Side-chain replacements in a minibinder against a glutaredoxin family protein

The target is a glutaredoxin family protein from Actinomycetes, or possibly one domain of it. Its site combines a largely hydrophobic helical surface with neighboring loops.

Target sequence: MANDEIEFYWRPGCPFCMMLEAQLDATNLPVRKINIWETDGAADRVKAAADGNETVPTVFVGERSLVNPSMTELMDAVRAEAPQLLDN

Starting 68-residue minibinder: SKDERAMRANVDRMSRAYMRENLRAFKKAVADLENGDPSLALLSARQKRKIHRYFQKQVEYIEMRLAQ

In silico complex, binder last:
Amino acid sequence: MANDEIEFYWRPGCPFCMMLEAQLDATNLPVRKINIWETDGAADRVKAAADGNETVPTVFVGERSLVNPSMTELMDAVRAEAPQLLDN
Amino acid sequence: SKDERAMRANVDRMSRAYMRENLRAFKKAVADLENGDPSLALLSARQKRKIHRYFQKQVEYIEMRLAQ
Repeated sequence: MANDEIEFYWRPGCPFCMMLEAQLDATNLPVRKINIWETDGAADRVKAAADGNETVPTVFVGERSLVNPSMTELMDAVRAEAPQLLDN
Repeated sequence: SKDERAMRANVDRMSRAYMRENLRAFKKAVADLENGDPSLALLSARQKRKIHRYFQKQVEYIEMRLAQ
């Protein structure tokens, strides 16, 4: 489940979320997009990863969490934690 | 718009210190977009314009709130 896709946590009106989503959409990576305002427990999961803040975008790759990552940081994490996601 | 209302609501909940921290990050993002940051090469010109506009609106709103 978590190893089958990147989990992308976002909220409406978040410019960094819009930017990272656009970059992810330009790839073939499998991404599950979770709106933290509409999914129960999503905001709490982000807070746990982001030192108690609802900081988005927050991305989970395998067991690793990335708070507001660059696309480079995200790709590095994919290569390290879930390289199978790079298979088309 | 719905996205603009959501952005303003989020800013209205921030402390002034957090507003200043976020303002620095958003201004850097605007500068990176304007300078043609290579990490954004996958984005179309239309996507860049839309994202640029949203970052600018965020900066403008935070600056307005900090001026109060």

Target Pro15, Phe16, Met18, Met19, Ala22 and Gln23 form the helical surface, with Arg11 and Trp37 in loops nearby. All structures and binding effects here are computed, not measured. Each round makes replacements in the running best binder, initially the starting design.

Round 1 combines A6S, N10L and A29I. Binder Ala6 and Asn10, in helix 1, respectively touch target Pro12 and Trp37 and hydrogen-bond to Arg11; Ala29, in helix 2, meets target Phe16. With these replacements, the predicted complex is much weaker. No reliable pose emerges, and no single replacement can be blamed.

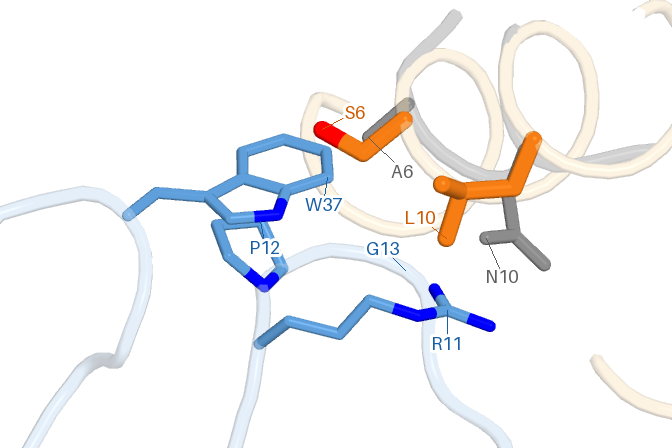
A6S and N10L on the earlier pose near target Arg11, Pro12 and Trp37, with old side chains gray, new ones orange and target residues blue. These views use one predicted model apiece and draw its polar contacts as dashes; the description keeps to bonds found in a majority of the models.

Round 2 makes F55W in helix 3, where Phe55 rests against target Pro15, Phe16 and Met19. Binding would probably be severely compromised. The variant cannot be placed with confidence; the larger indole may not fit this patch.

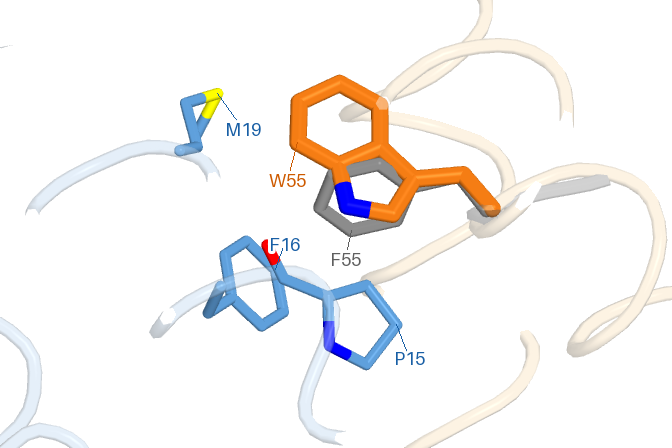
F55W overlaid on the earlier pose, with target Pro15, Phe16 and Met19.

Round 3 makes L40G in the binder loop, where Leu40 contacts target Met19. The prediction is far worse than for the running best. No dependable pose results, plausibly because glycine removes a hydrophobic contact and loosens the loop.

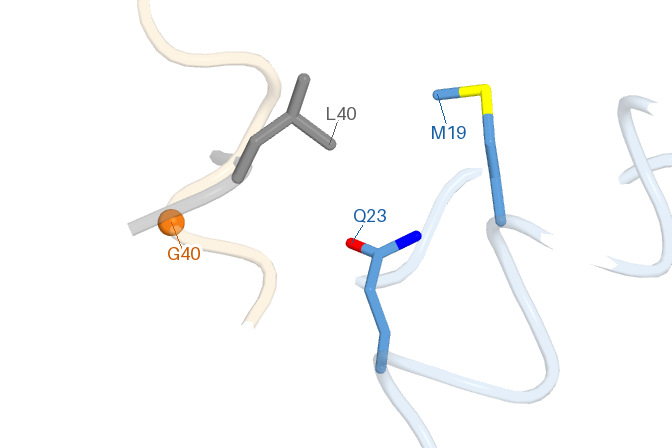
L40G beside target Met19 and Gln23.

Round 4 tries F55L, replacing the ring that meets target Pro15, Phe16 and Met19. This presumably makes the binder inferior to the running best. Its placement is uncertain, but with both leucine and tryptophan disfavored, the patch seems to suit phenylalanine's size and shape.

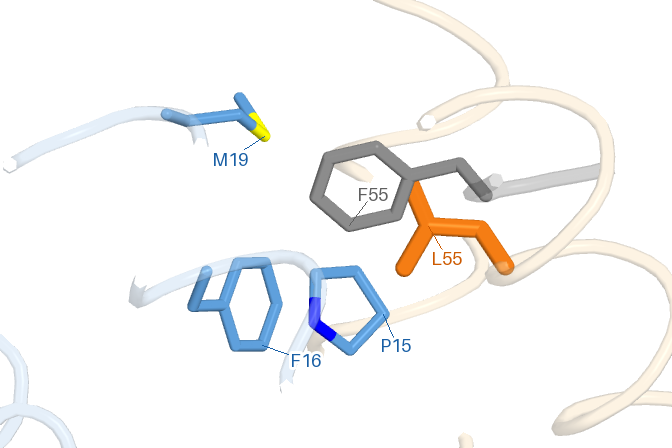
F55L with target Pro15, Phe16 and Met19.

Round 5 introduces Q58R in helix 3, where Gln58 lies against target Pro15. We expect looser binding. The pose is unresolved; a long, charged side chain may sit poorly against the nonpolar proline.

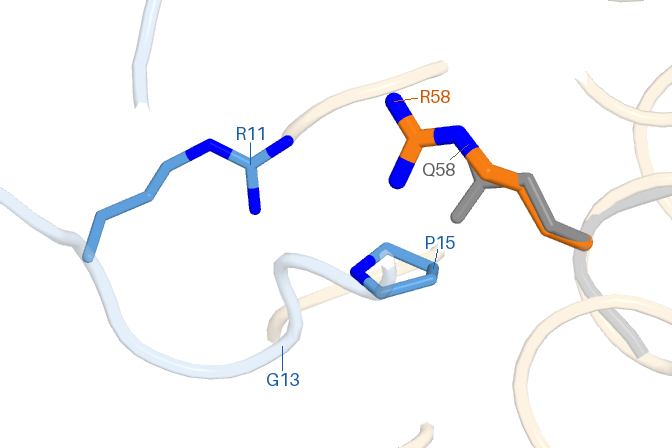
Q58R overlaid on the earlier pose, near target Arg11, Gly13 and Pro15.

Round 6 makes I51F in helix 3, where Ile51 touches target Met18 and Met19. The modelled complex is much tighter, and I51F is carried forward. Phe51 keeps both methionines and reaches target Ala22, suggesting that the broad ring covers this hydrophobic surface more fully.

The pose also shifts. Binder Tyr18 and Asn22 take over from Asn10 in hydrogen-bonding to target Arg11, binder Phe26 meets target Pro15, and binder Ala6 leaves target Pro12 and Trp37.

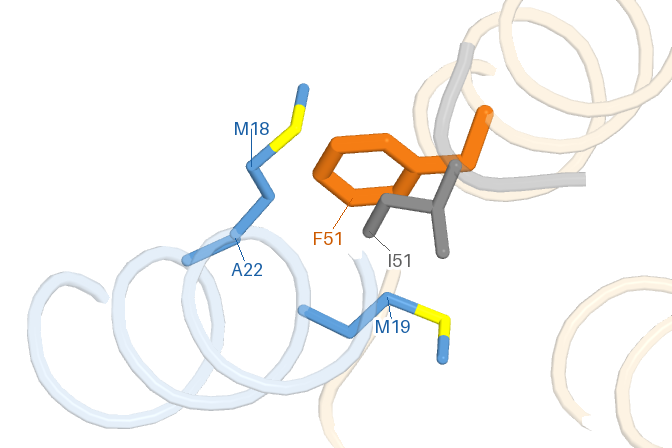
I51F with target Met18, Met19 and Ala22.

Round 7 makes Y54L in helix 3, where Tyr54 only grazes target Met18. Binding would probably be improved, and Y54L is kept. Leu54 touches that methionine just as lightly, so the contacts do not explain the gain.

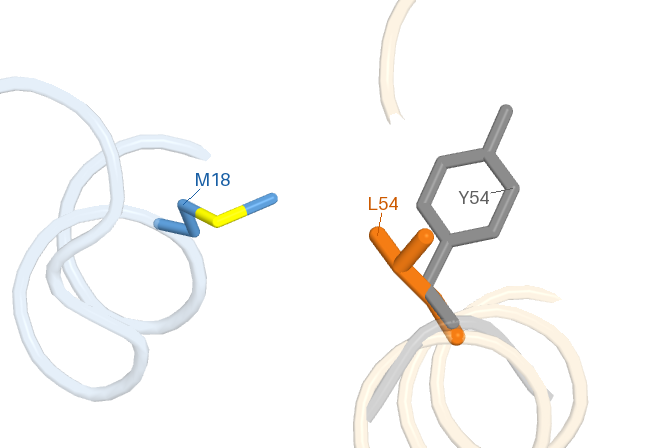
Y54L beside target Met18.

Round 8 tests L43W in the loop, where Leu43 now lies against target Met19 and Gln23. Against the running best, the computed result is far worse. Trp43 keeps both partners and hydrogen-bonds to Gln23, but the backbones of binder Ser39 and Leu42 lose their bonds to that glutamine, and binder Asn22 releases target Arg11. The bulky ring probably displaces the loop.

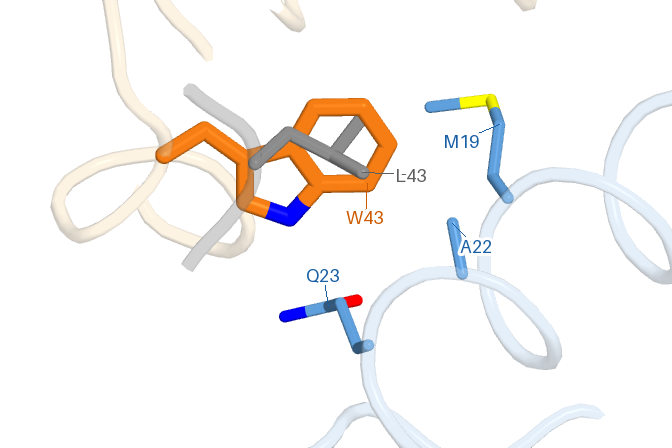
L43W with target Met19, Ala22 and Gln23.

Round 9 makes A41N at a loop alanine that merely brushes target Gln23. Predicted binding is on par with the running best, which stays unchanged. Asn41 is equally peripheral, which likely explains the tolerance.

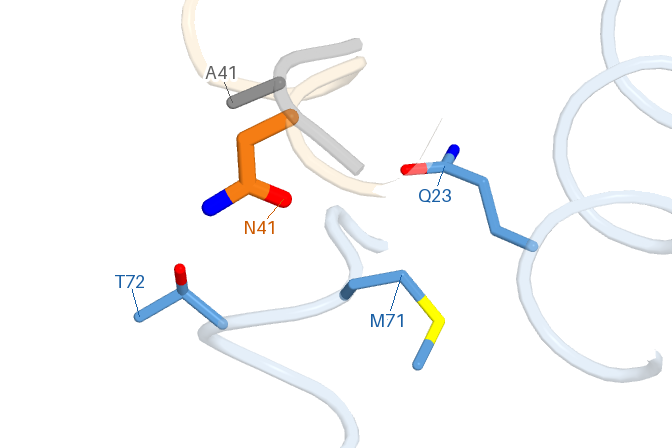
A41N near target Gln23, Met71 and Thr72.

Round 10 introduces L42R in the loop. Leu42 contacts target Gln23 and Met71, and its backbone hydrogen-bonds to the glutamine. We expect roughly steady binding, and the replacement is not kept. Arg42 retains the packing but approaches the like-charged target Arg79, and the backbone bonds from binder positions 39 and 42 disappear. The retained packing may be enough.

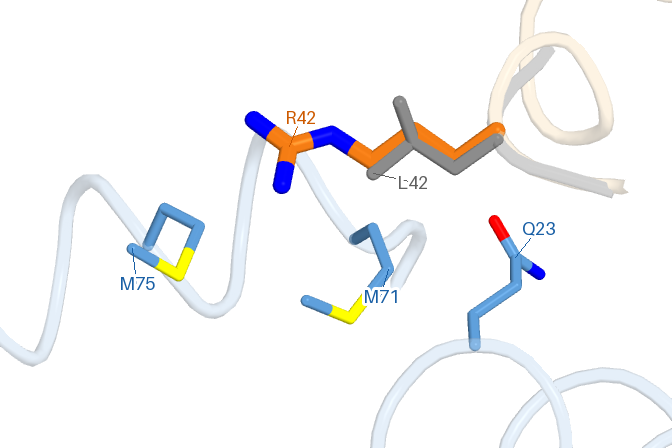
L42R with target Gln23, Met71 and Met75.

Round 11 combines A25T, L43T and F51K. Ala25, in helix 2, touches target Pro15; Leu43 meets target Met19 and Gln23; and Phe51 covers target Met18, Met19 and Ala22. The predicted complex is much weaker, with no trustworthy pose. Burying lysine against methionines is a plausible cost, though its effect is not isolated.

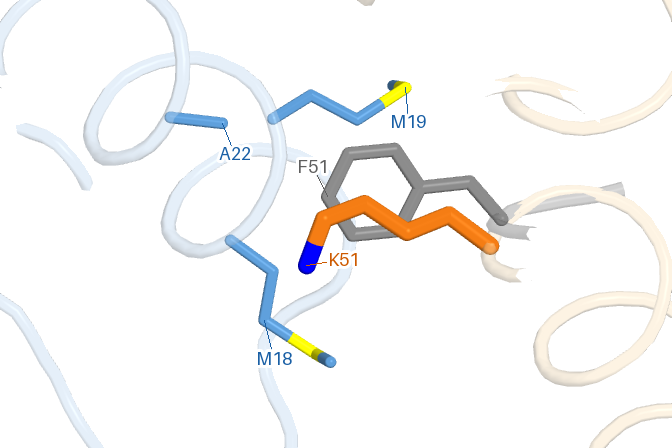
F51K overlaid on the earlier pose, with target Met18, Met19 and Ala22.

Round 12 makes N10D in helix 1, where Asn10 now touches target Trp37. Binding would probably be compromised. Asp10 contacts target Pro12 instead, while binder Tyr18 meets the tryptophan. The carboxylate may lose solvation without gaining a salt bridge in return.

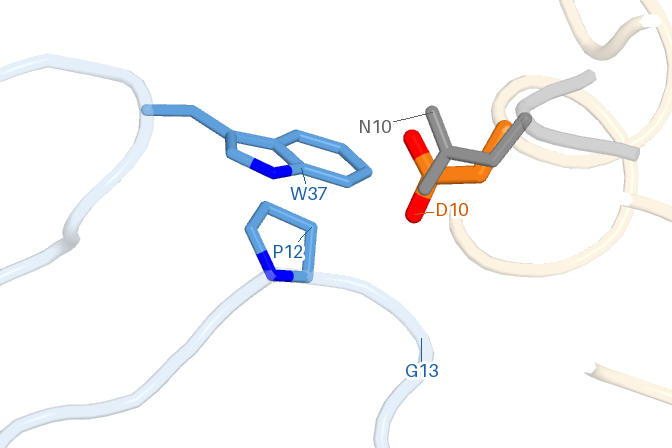
N10D near target Pro12, Gly13 and Trp37.

Round 13 tests N22E in helix 2, where Asn22 hydrogen-bonds to target Arg11. The prediction is about equivalent to the running best, so Asn22 stays. Glu22 forms a salt bridge with the arginine, but binder Tyr18 loses its bond there. These and other contact shifts may cancel.

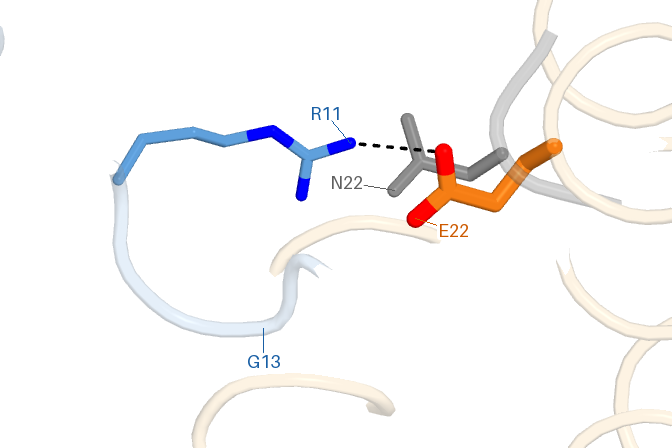
N22E beside target Arg11 and Gly13.

Round 14 makes L43R at the loop leucine that contacts target Met19 and Gln23. This presumably leaves the binder far inferior to the running best. Arg43 only skims target Met71 and Met75, and hydrogen bonds from binder Ser39 to target Gln23 and from binder Asn22 to target Arg11 vanish. Charge, like extra bulk, seems ill suited to the space leucine fills.

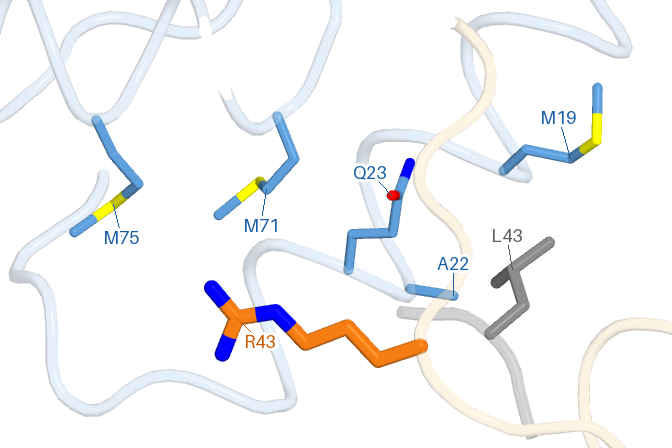
L43R with target Met19, Gln23, Met71 and Met75.

Round 15 combines Y18G, L40F and K48A. Tyr18, in helix 2, hydrogen-bonds to target Arg11; loop residue Leu40 touches target Met19; and Lys48, in helix 3, has no lasting target contact. We expect looser binding. Phe40 adds target Phe16, but neither Gly18 nor Ala48 engages the target steadily, and binder positions 18 and 22 both release Arg11. That loss may outweigh the added packing, although the replacements are not separated.

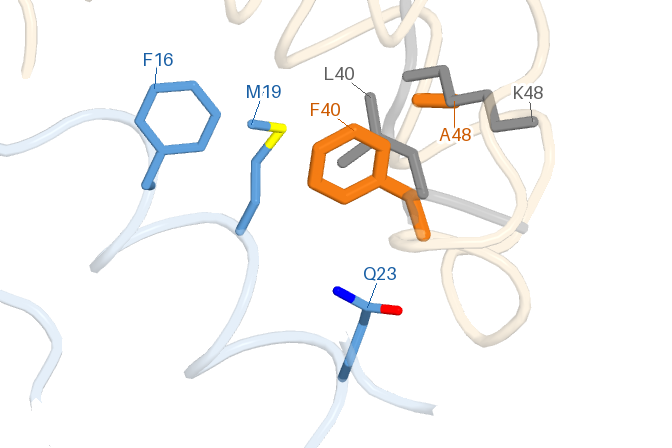
L40F and K48A with target Phe16, Met19 and Gln23.

Round 16 combines L33V, in helix 2, with L43Y and F51L. All the old residues touch target Met19; Leu43 also meets target Gln23, and Phe51 target Met18 and Ala22. The computed complex is much weaker and has no reliable pose. Reshaping so much of the packing around one methionine may be responsible.

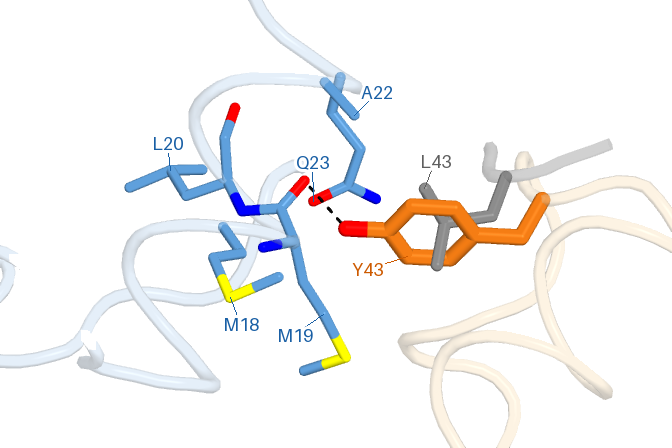
L43Y near target Met18, Met19, Ala22 and Gln23.

Round 17 makes A25K, F26S and K28Y in helix 2. Ala25 and Phe26 touch target Pro15, and Lys28 touches target Phe16. Binding would probably be improved, and all three are carried forward. Lys25 now lies against Phe16, perhaps through its aliphatic stem, while Ser26 grazes that ring and Tyr28 makes no consistent contact.

Elsewhere, binder Met7 gains target Pro15, and binder Asn10 touches target Gly13 and bonds to Arg11 in place of binder Asn22. Binder Ala29 leaves the interface. The gain may reflect this resettling of helices 1 and 2, and cannot be credited to one replacement.

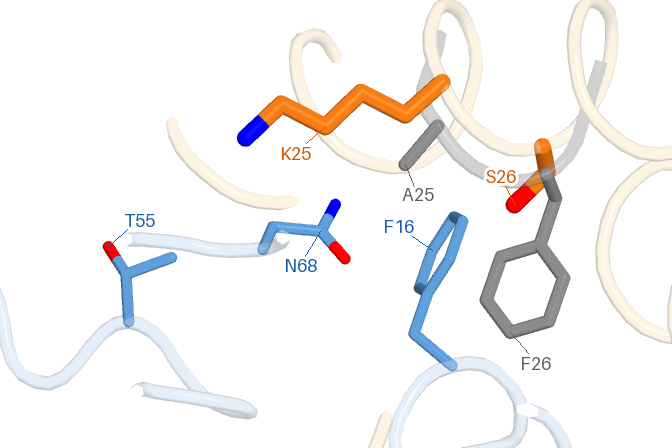
A25K and F26S near target Phe16, Thr55 and Asn68, with the old binder laid onto the new pose.

Round 18 tests L42Y at the loop leucine that meets target Gln23 and Met71. The computed result roughly matches the running best, so Leu42 stays. Tyr42 additionally reaches target Ala26 and Thr27, but contact at this edge appears to add little.

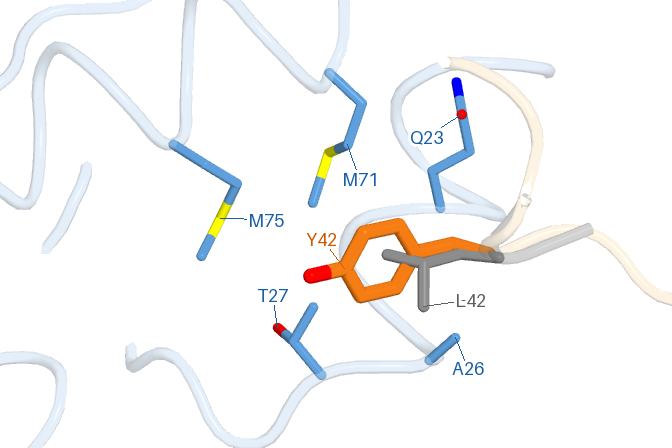
L42Y with target Gln23, Ala26, Thr27 and Met71.

Round 19 makes N10W in helix 1, where Asn10 hydrogen-bonds to target Arg11 and touches Gly13. The binder is presumably inferior to the running best. Trp10 lies against the arginine without the hydrogen bond. Together with N10D, this suggests a preference for a small, neutral polar side chain.

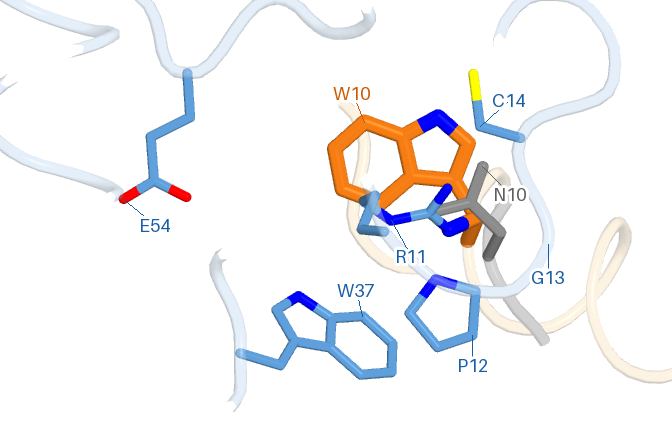
N10W near target Arg11, Pro12, Gly13 and Trp37.

The best design overall comes from round 17 and carries A25K, F26S, K28Y, I51F and Y54L. It is predicted to bind far better than the start, with a confidently modelled interface.

Final sequence: SKDERAMRANVDRMSRAYMRENLRKSKYAVADLENGDPSLALLSARQKRKFHRLFQKQVEYIEMRLAQ

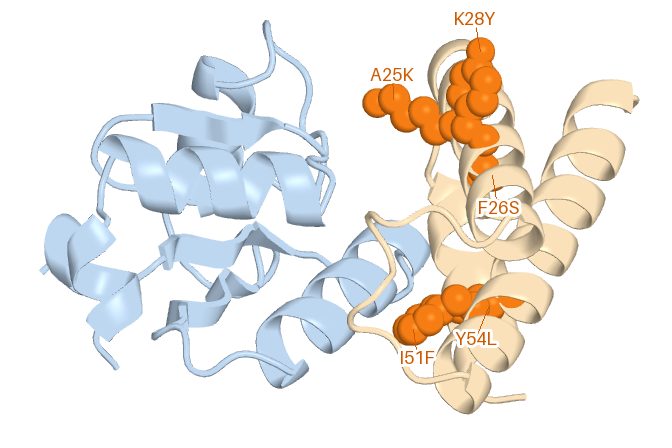
The whole final complex, with the target pale blue, the binder pale orange and side chains that differ from the start as orange spheres.

The predictions favor well-fitted hydrophobic side chains along the target helix. Binder Phe51 covers target Met18, Met19 and Ala22, binder Phe55 covers target Pro15, Phe16 and Met19, and binder Leu33, Leu40 and Leu43 close around Met19. Beside target Pro15, the binder does better with leucine than tyrosine at 54, and with glutamine than arginine at 58. Binder Asn10 supplies a neutral hydrogen-bonding partner for target Arg11, while binder Lys25, Ser26 and Tyr28 are supported only as a set.

Binder positions 22, 41 and 42 tolerate the replacements tried, without predicted gain. The predictions argue against glycine at 40, tryptophan or arginine at 43, leucine or tryptophan at 55, and aspartate or tryptophan at 10.